A nanobody against a bacterial ABM domain-containing protein

The target is a bacterial ABM domain-containing protein, or possibly one domain of it: MILRLWRTRIVLARESEYQRFANERSLPMFRSQSGFLGLYFSGSGEERVVVTVWTSGSAAEALEVSPTYLSTVAAIQEQGFLRPPQSVEVLEIQGTTFPT

The starting binder is a 120-residue nanobody: DVQLVESGGGLVQPGGSLRLSCAASGDLSRVVVTGWYRQAPGKQRELVATITKGGVAVYADSVKGRFTISRDNAKNTVYLQMNSLRPEDTAVYYCNAKTFRLNRRSEFYWGQGTLVTVSS

Here is the predicted structure of the unmutated complex.
């Protein structure tokens, strides 16, 4: 399994617009991707993290060239509430555990 | 490393056309998306268009129907054909390349930019 971390800063006064976009546009886009397993929307202050989980490195790579993903990236950038720096990390998941 | 060199910027009248070129060199094996961004004075850099090696193109709403991104894989060059130019298209245009690497940060490479001025 693969962990993908996307990080950005945002205009804090526009946080609710960011979260609306995340819920209404980004989430349906991720759900449509082959190999998508789940996500977390998170952050603190001006910083936001979107953590996504994927079945394989190939699934995570396919996201990067997906027409629906690329369209979503264009749409969020046109909103104007993102601020640098932005980053993506893609990591192998070497183990998981959840309390019962 | 990836090096990107833009060319084709200049001064043009409203309604005119320009074609931008972005020549890529270095280690291109991990580049998954190449594209164009622009930055007008006092504004944030914004996406204009992107293209994959497979030819999947995506555009910002503000340029759809006027701009066309294309690529020549043999020359490792990406083009932006800009038609029906408007004063609001005035900006420095930057070529960008994004990499994908497992167990690494994705890298973003930028050219130096080429100025497009649309005078009214």
């Amino acid at each position: 399994m693969i962990l993908r971390l996307w990080r950005t800063r945002i205009v804090l006064a526009r946080e609710s617009e960011y979260q609306r976009f995340a819920n209404e546009r980004s989430l349906p886009m991720f759900r449509s991707q082959s190999g998508f397993l789940g996500l977390y929307f998170s952050g603190s202050g001006e910083e936001r993290v979107v953590v996504t989980v994927w079945t394989s490195g190939s699934a995570a790579e396919a996201l990067e060239v997906s027409p629906t993903y690329l369209s979503t990236v264009a749409a969020i950038q046109e909103q104007g509430f993102l601020r640098p720096p932005q980053s993506v990390e893609v990591l192998e998941i070497q183990g998981t555990t959840f309390p019962t | 490393d990836v090096q990107l060199v833009e060319s084709g910027g200049g001064l043009v009248q409203p309604g005119g056309s320009l074609r931008l070129s972005c020549a890529a060199s270095g280690d291109l094996s991990r580049v998954v998306v190449t594209g164009w961004y622009r930055q007008a004075p006092g504004k944030q850099r914004e996406l204009v268009a992107t293209i994959t090696k497979g030819g999947v193109a995506v555009y910002a709403d503000s340029v759809k129907g006027r701009f066309t991104i294309s690529r020549d894989n043999a020359k490792n060059t990406v083009y932006l054909q800009m038609n029906s130019l408007r004063p609001e298209d005035t900006a420095v245009y930057y070529c960008n390349a994004k990499t994908f690497r497992l167990n690494r940060r994705s890298e973003f490479y930028w050219g130096q930019g080429t100025l497009v001025t649309v005078s009214s």

Residues are numbered sequentially along each chain, not by an antibody scheme. The site combines a helical surface, roughly target G57 to E78, with a strand running from S87 to E92. CDR3 follows that strand and reaches across to the helical surface, which CDR1, CDR2 and the framework also touch. All structures and binding changes here are computed, not measured. Each round mutates the best design so far, the incumbent.

We begin in CDR3 with S106→I. The serine touches target V88 and shares a backbone hydrogen bond with it. The mutation likely favors complex formation, and it is kept. Isoleucine preserves the bond and also reaches target E64 and V90, so it probably fills a nonpolar gap between strand and helix. Binder V32 and V33 now meet target V65, with V33 leaving L70.

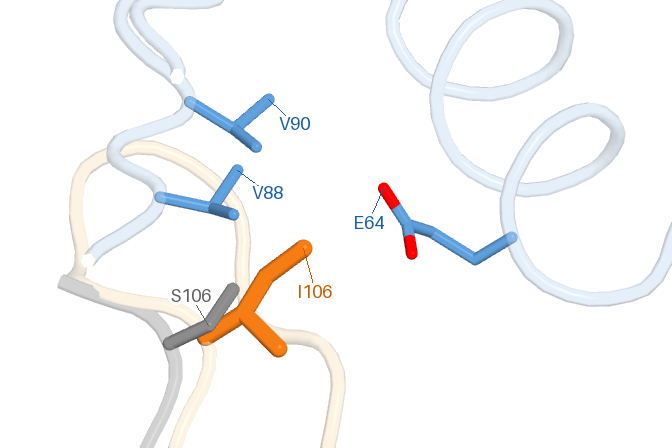
S106→I beside target E64, V88 and V90, with the old side chain gray, the new one orange and target residues blue. In every panel, a dashed line is a polar contact in that particular model; the text follows the consensus of the predictions, so the two can differ.

Round two is L102→I, at a CDR3 leucine lying against target I2 and E92. The variant is predicted to engage the target about as tightly as the incumbent, so leucine stays. Isoleucine keeps those partners and adds target G57; apparently either isomer covers this patch adequately.

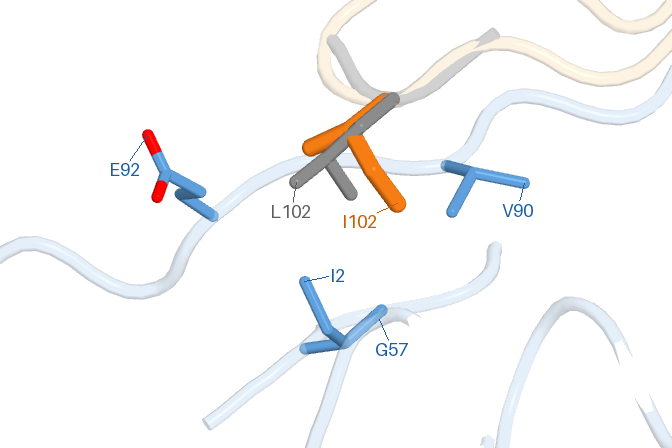
L102→I with target I2, G57, V90 and E92.

Next comes R105→Y, where the CDR3 arginine rests on target E89. The model says the interface is about as strong as before, and the mutation is not adopted. Tyrosine touches target S87 as well as E89. The arginine makes no salt bridge, which may explain why its charge is dispensable.

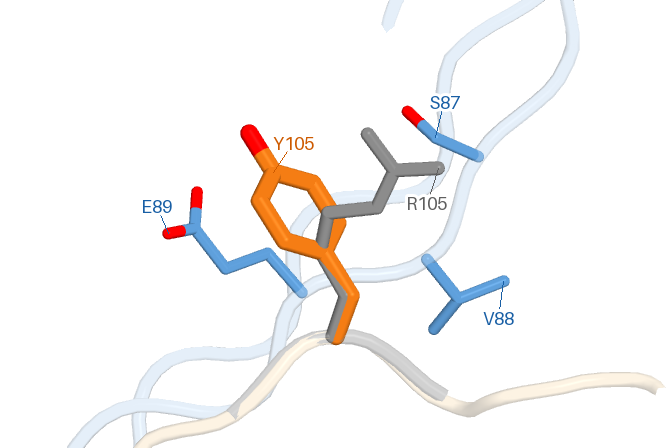
R105→Y with target S87, V88 and E89.

R105→K replaces the same arginine over target E89. Against the incumbent, predicted binding is a tie. Lysine keeps that contact, again suggesting a tolerant position, and arginine remains for now.

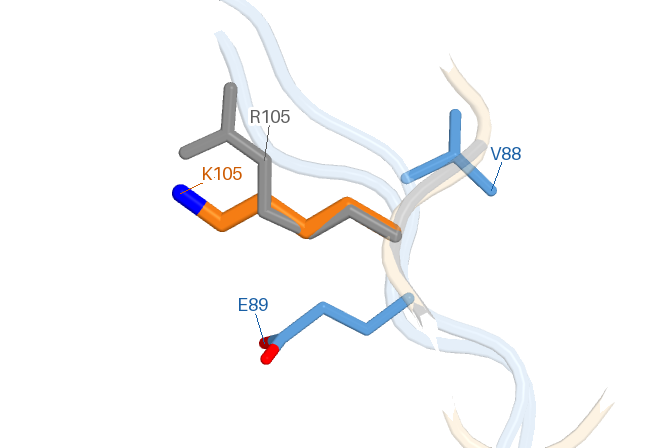
R105→K with target V88 and E89.

In CDR2, V56→W alters a valine that touches target P67. This likely disfavors complex formation and is dropped. Tryptophan finds only the same proline, so its bulk may be awkward here, though the contacts show no clear cause.

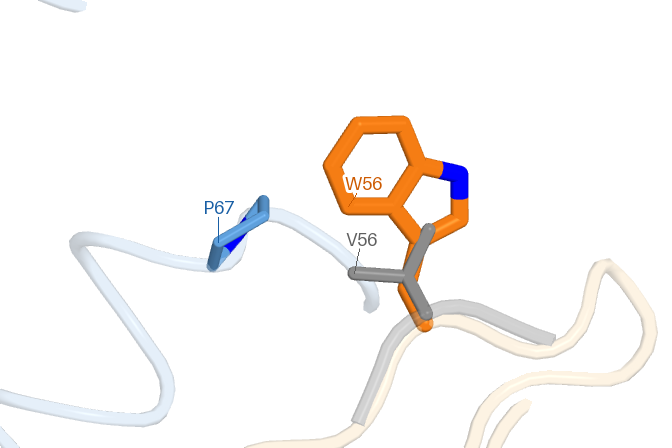
V56→W with target P67.

Round six is V33→I, at the CDR1 valine against target V65. The variant is expected to bind less tightly than the incumbent and is discarded. Isoleucine still meets V65. The contacts do not explain the loss, but there may be little room for an extra carbon.

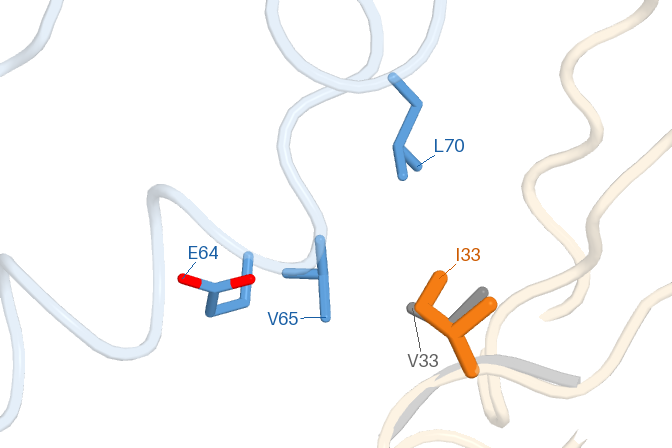
V33→I with target E64, V65 and L70.

I106→R replaces the isoleucine lying among target E64, V88 and V90. In the model this weakens the interface, so isoleucine stays. Arginine keeps the backbone bond and gains a salt bridge to target E64 and a hydrogen bond to Y69. However, it gives up V90 and brings its charge near target R4, while binder V32 and V33 leave target V65. The polar gains apparently cannot pay for the repulsion and lost packing.

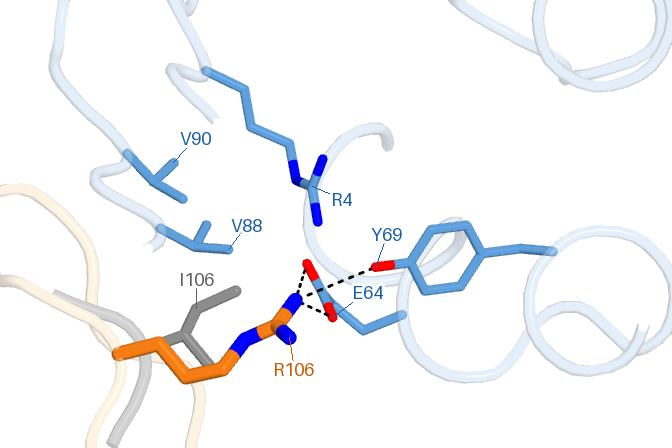
I106→R with target R4, E64, Y69, V88 and V90.

Round eight pairs V56→I with F100→V. The valine touches target P67, and the CDR3 phenylalanine spans target A60, E61, E64 and V90. Predicted binding gives a large advantage to the incumbent. I56 still meets the proline, but V100 loses target A60 and V90, and binder L102 and N103 lose contacts with target E92. I suspect the missing ring, although this pair cannot separate the two effects.

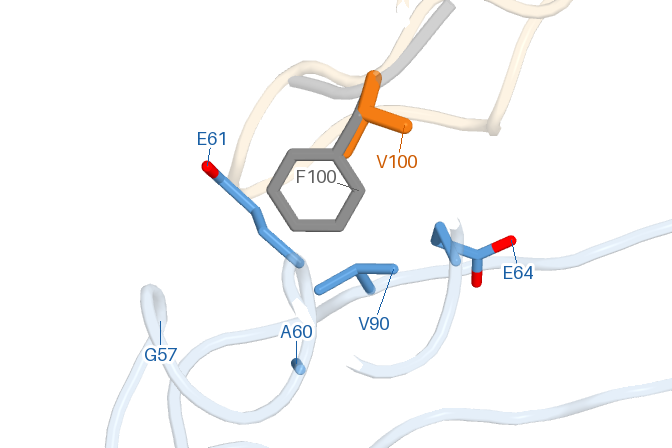
F100→V with target G57, A60, E61, E64 and V90.

Round nine combines R104→H and R105→Y in CDR3. R104 makes a backbone hydrogen bond with target V90, and R105 lies on target E89. The pair likely favors complex formation, and both join I106 in the incumbent. Histidine keeps the backbone bond, and tyrosine again adds target S87. Since tyrosine alone was a tie, the gain presumably needs the histidine, by itself or in combination, but its contacts do not reveal why.

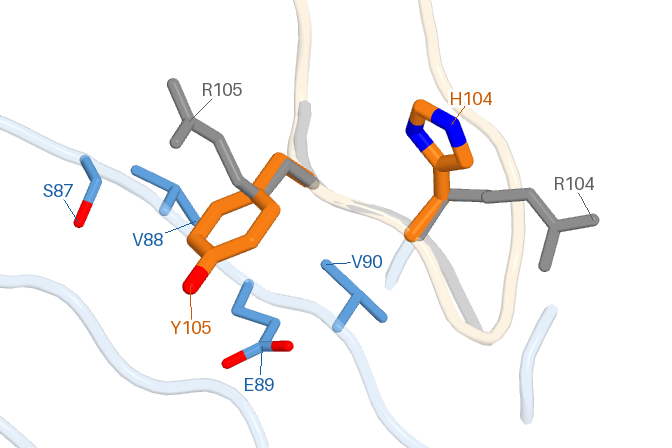
R104→H and R105→Y with target S87, V88, E89 and V90.

L102→I returns on this background, where the leucine touches target I2. The variant is modelled to bind about as tightly as the incumbent and is not kept. Isoleucine again adds target G57, while binder N103 loses its packing against target E92. The two isomers still look interchangeable.

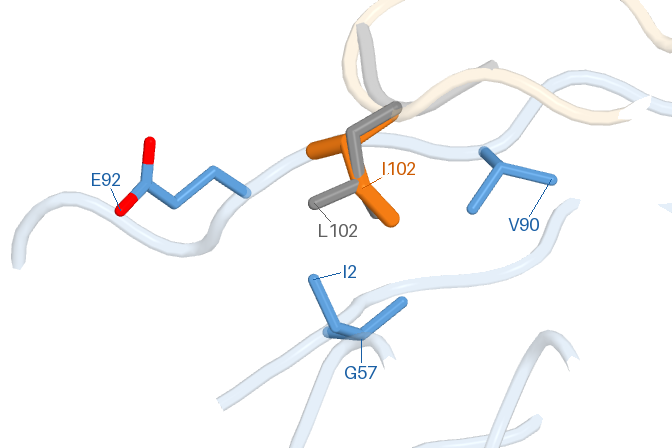
L102→I with target I2, G57, V90 and E92.

Round eleven makes V33→F and I106→V, changing the residue against target V65 and the one among target E64, V88 and V90. The model says the interface is greatly weakened, and both are dropped. It cannot place the binder reliably, so there are no new contacts to interpret. Crowding at 33 and underfilling at 106 are both plausible.

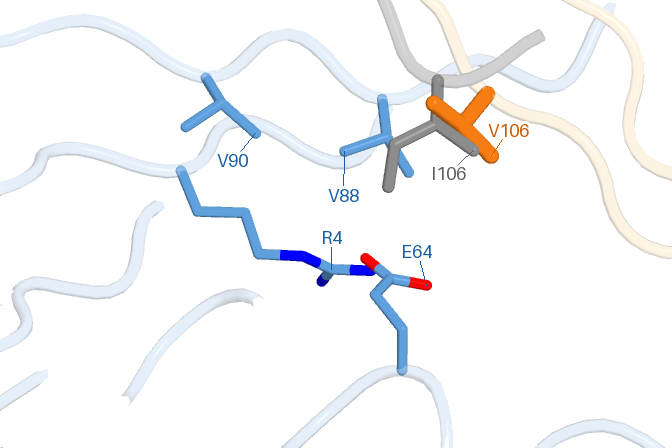
I106→V with target R4, E64, V88 and V90.

T50→F changes a CDR2 threonine that only grazes target L70. Predicted binding comes out about level with the incumbent, so threonine stays. The ring contacts target L70 and V73, but the cost of accommodating it may cancel the benefit.

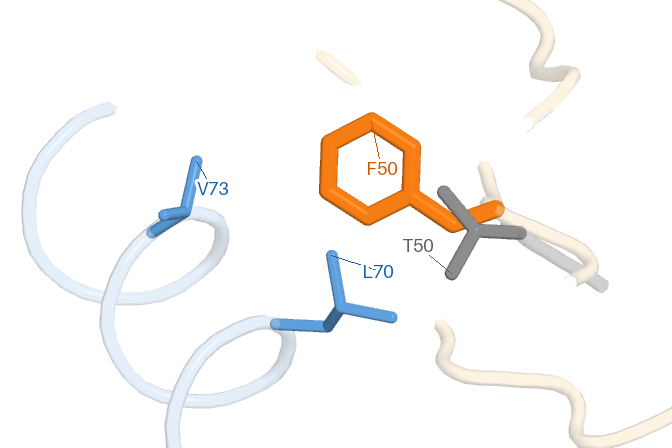
T50→F with target L70 and V73.

Next are Y105→P and I106→S. The tyrosine covers target S87 and E89, and the isoleucine target E64, V88 and V90. Together they likely disfavor complex formation strongly, and neither is kept. Proline loses S87, serine retains only V88 and its backbone bond, and binder V32 and V33 come away from target V65. Serine undoes the packing from round one, and proline may also strain the backbone alongside the target strand.

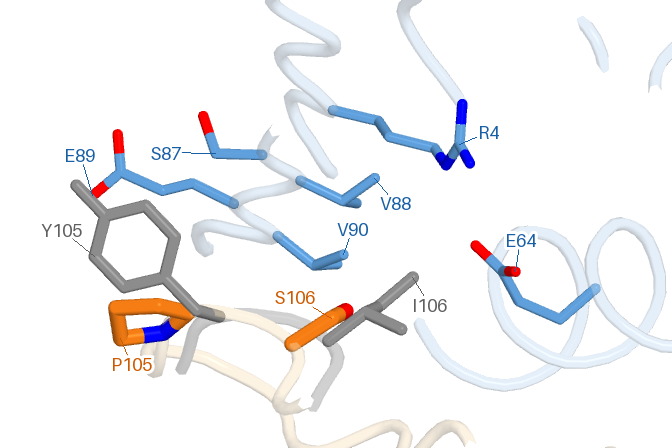
Y105→P and I106→S with target R4, E64, S87, V88, E89 and V90.

L102→S replaces the leucine against target I2. This variant is predicted to engage the target far less tightly than the incumbent and is discarded. Serine makes no lasting contact, binder F100 loses target A60 and V90, and binder N103 loses its backbone bond to V90. Given that isoleucine is tolerated, a sizeable hydrophobic side chain here probably holds this part of CDR3 in place.

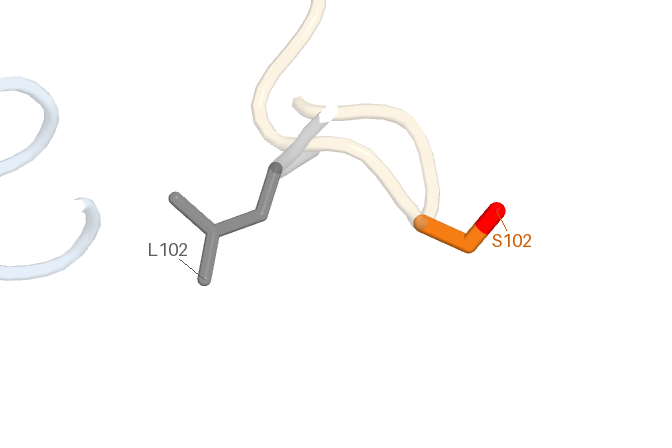
L102→S, with the old binder overlaid on the new pose and no target residue near enough to draw.

V33→G removes the side chain that meets target V65. The model says this weakens the interface, and valine stays. Glycine has no consistent target contact, and binder K98 no longer packs against target E64. With isoleucine also unfavorable, valine seems about the size this spot accepts.

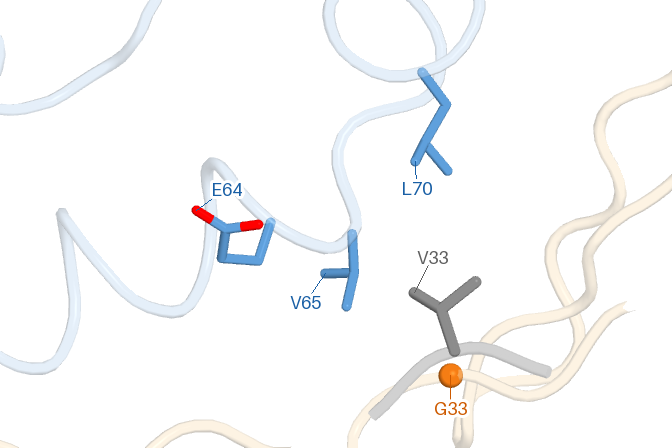
V33→G with target E64, V65 and L70.

Round sixteen makes K98→R and F100→R in CDR3. The lysine forms a salt bridge with target E64 and a hydrogen bond to its backbone, while the phenylalanine spans target A60, E61, E64 and V90. In predicted binding, the incumbent wins by a wide margin. No trustworthy arrangement of the complex emerges, and neither mutation can be blamed alone. Nearby glutamates apparently do not guarantee that arginines will suit.

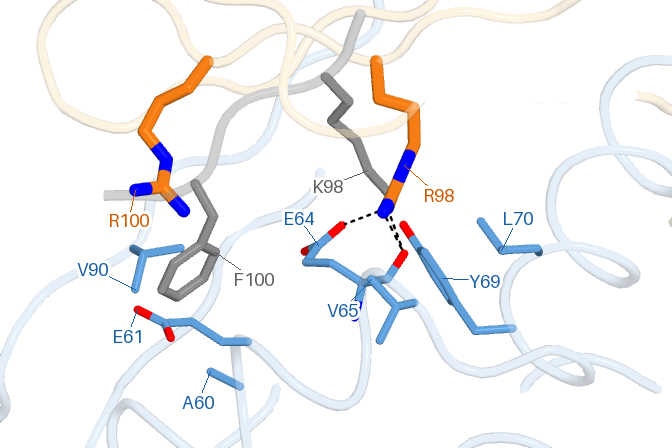
K98→R and F100→R with target A60, E61, E64, V65, Y69, L70 and V90.

F100→L changes only the ring spanning target A60, E61, E64 and V90. It likely disfavors complex formation by a large amount and is dropped. Like valine earlier, leucine keeps the glutamates but misses A60 and V90, and binder K98 loses its bond to the target E64 backbone. Hydrophobicity alone seems insufficient; the ring's reach and flat shape probably let it bridge helix and strand.

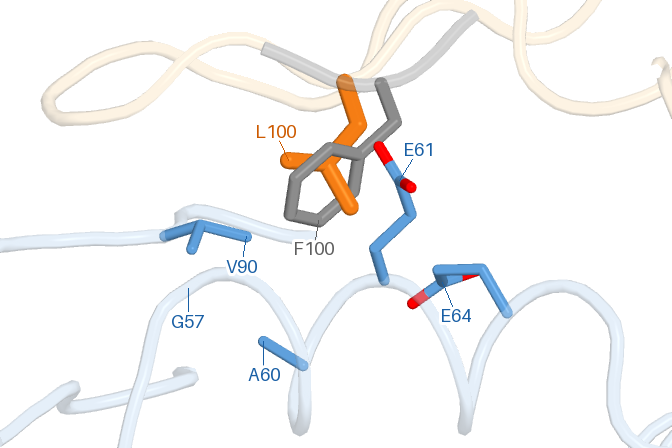
F100→L with target G57, A60, E61, E64 and V90.

T50→V revisits the threonine at the edge of target L70. The variant is predicted to bind more tightly than the incumbent and replaces it. Valine makes a proper contact with L70. Exchanging a hydroxyl for a methyl probably gives the leucine a nonpolar partner without the bulk of phenylalanine.

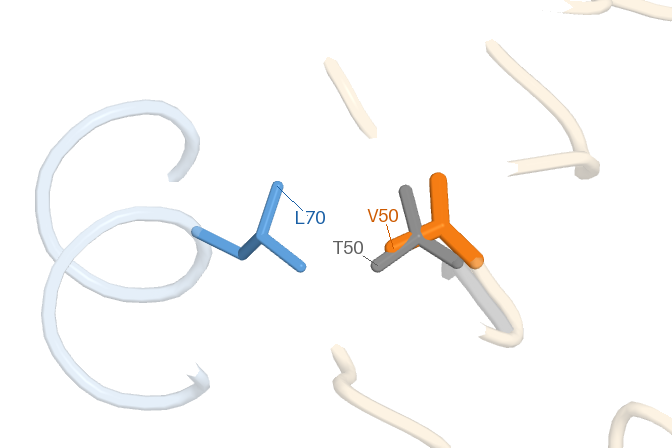
T50→V with target L70.

The best design overall carries T50→V, R104→H, R105→Y and S106→I. Its modelled interface is confident, and its predicted binding is far better than that of the start: DVQLVESGGGLVQPGGSLRLSCAASGDLSRVVVTGWYRQAPGKQRELVAVITKGGVAVYADSVKGRFTISRDNAKNTVYLQMNSLRPEDTAVYYCNAKTFRLNHYIEFYWGQGTLVTVSS

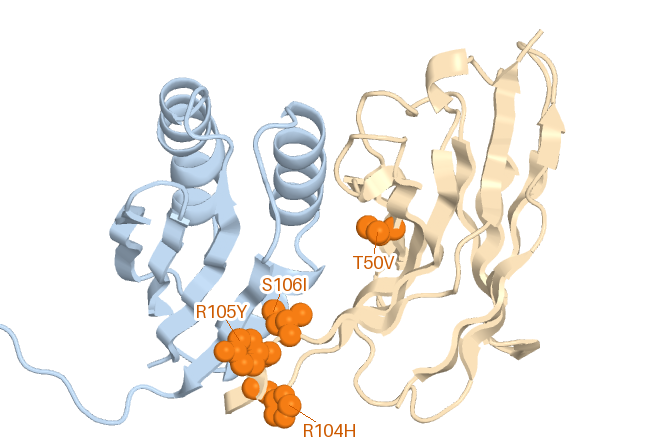
The whole final complex, with the target pale blue, the binder pale orange and side chains that differ from the start as orange spheres.

For this target, the predictions favor a CDR3 that makes backbone hydrogen bonds to target V88 and V90 and fills the space between strand and helix with nonpolar side chains. That means phenylalanine at binder 100, leucine or isoleucine at 102, and isoleucine at 106. Binder K98 supplies a salt bridge to target E64 and N103 hydrogen-bonds to target E92, though neither was varied alone. Position 105 accepts arginine, lysine or tyrosine, with the H104 and Y105 pair preferred.

On the helical surface, the predictions favor compact valines at binder 33, 50 and 56, facing target V65, L70 and P67 respectively. They argue against shrinking 100 or 102, putting arginine at 106 near target R4, changing the size of 33, or placing tryptophan at 56. Despite the site's many glutamates, well-fitted nonpolar side chains fare better in the model than added positive charge.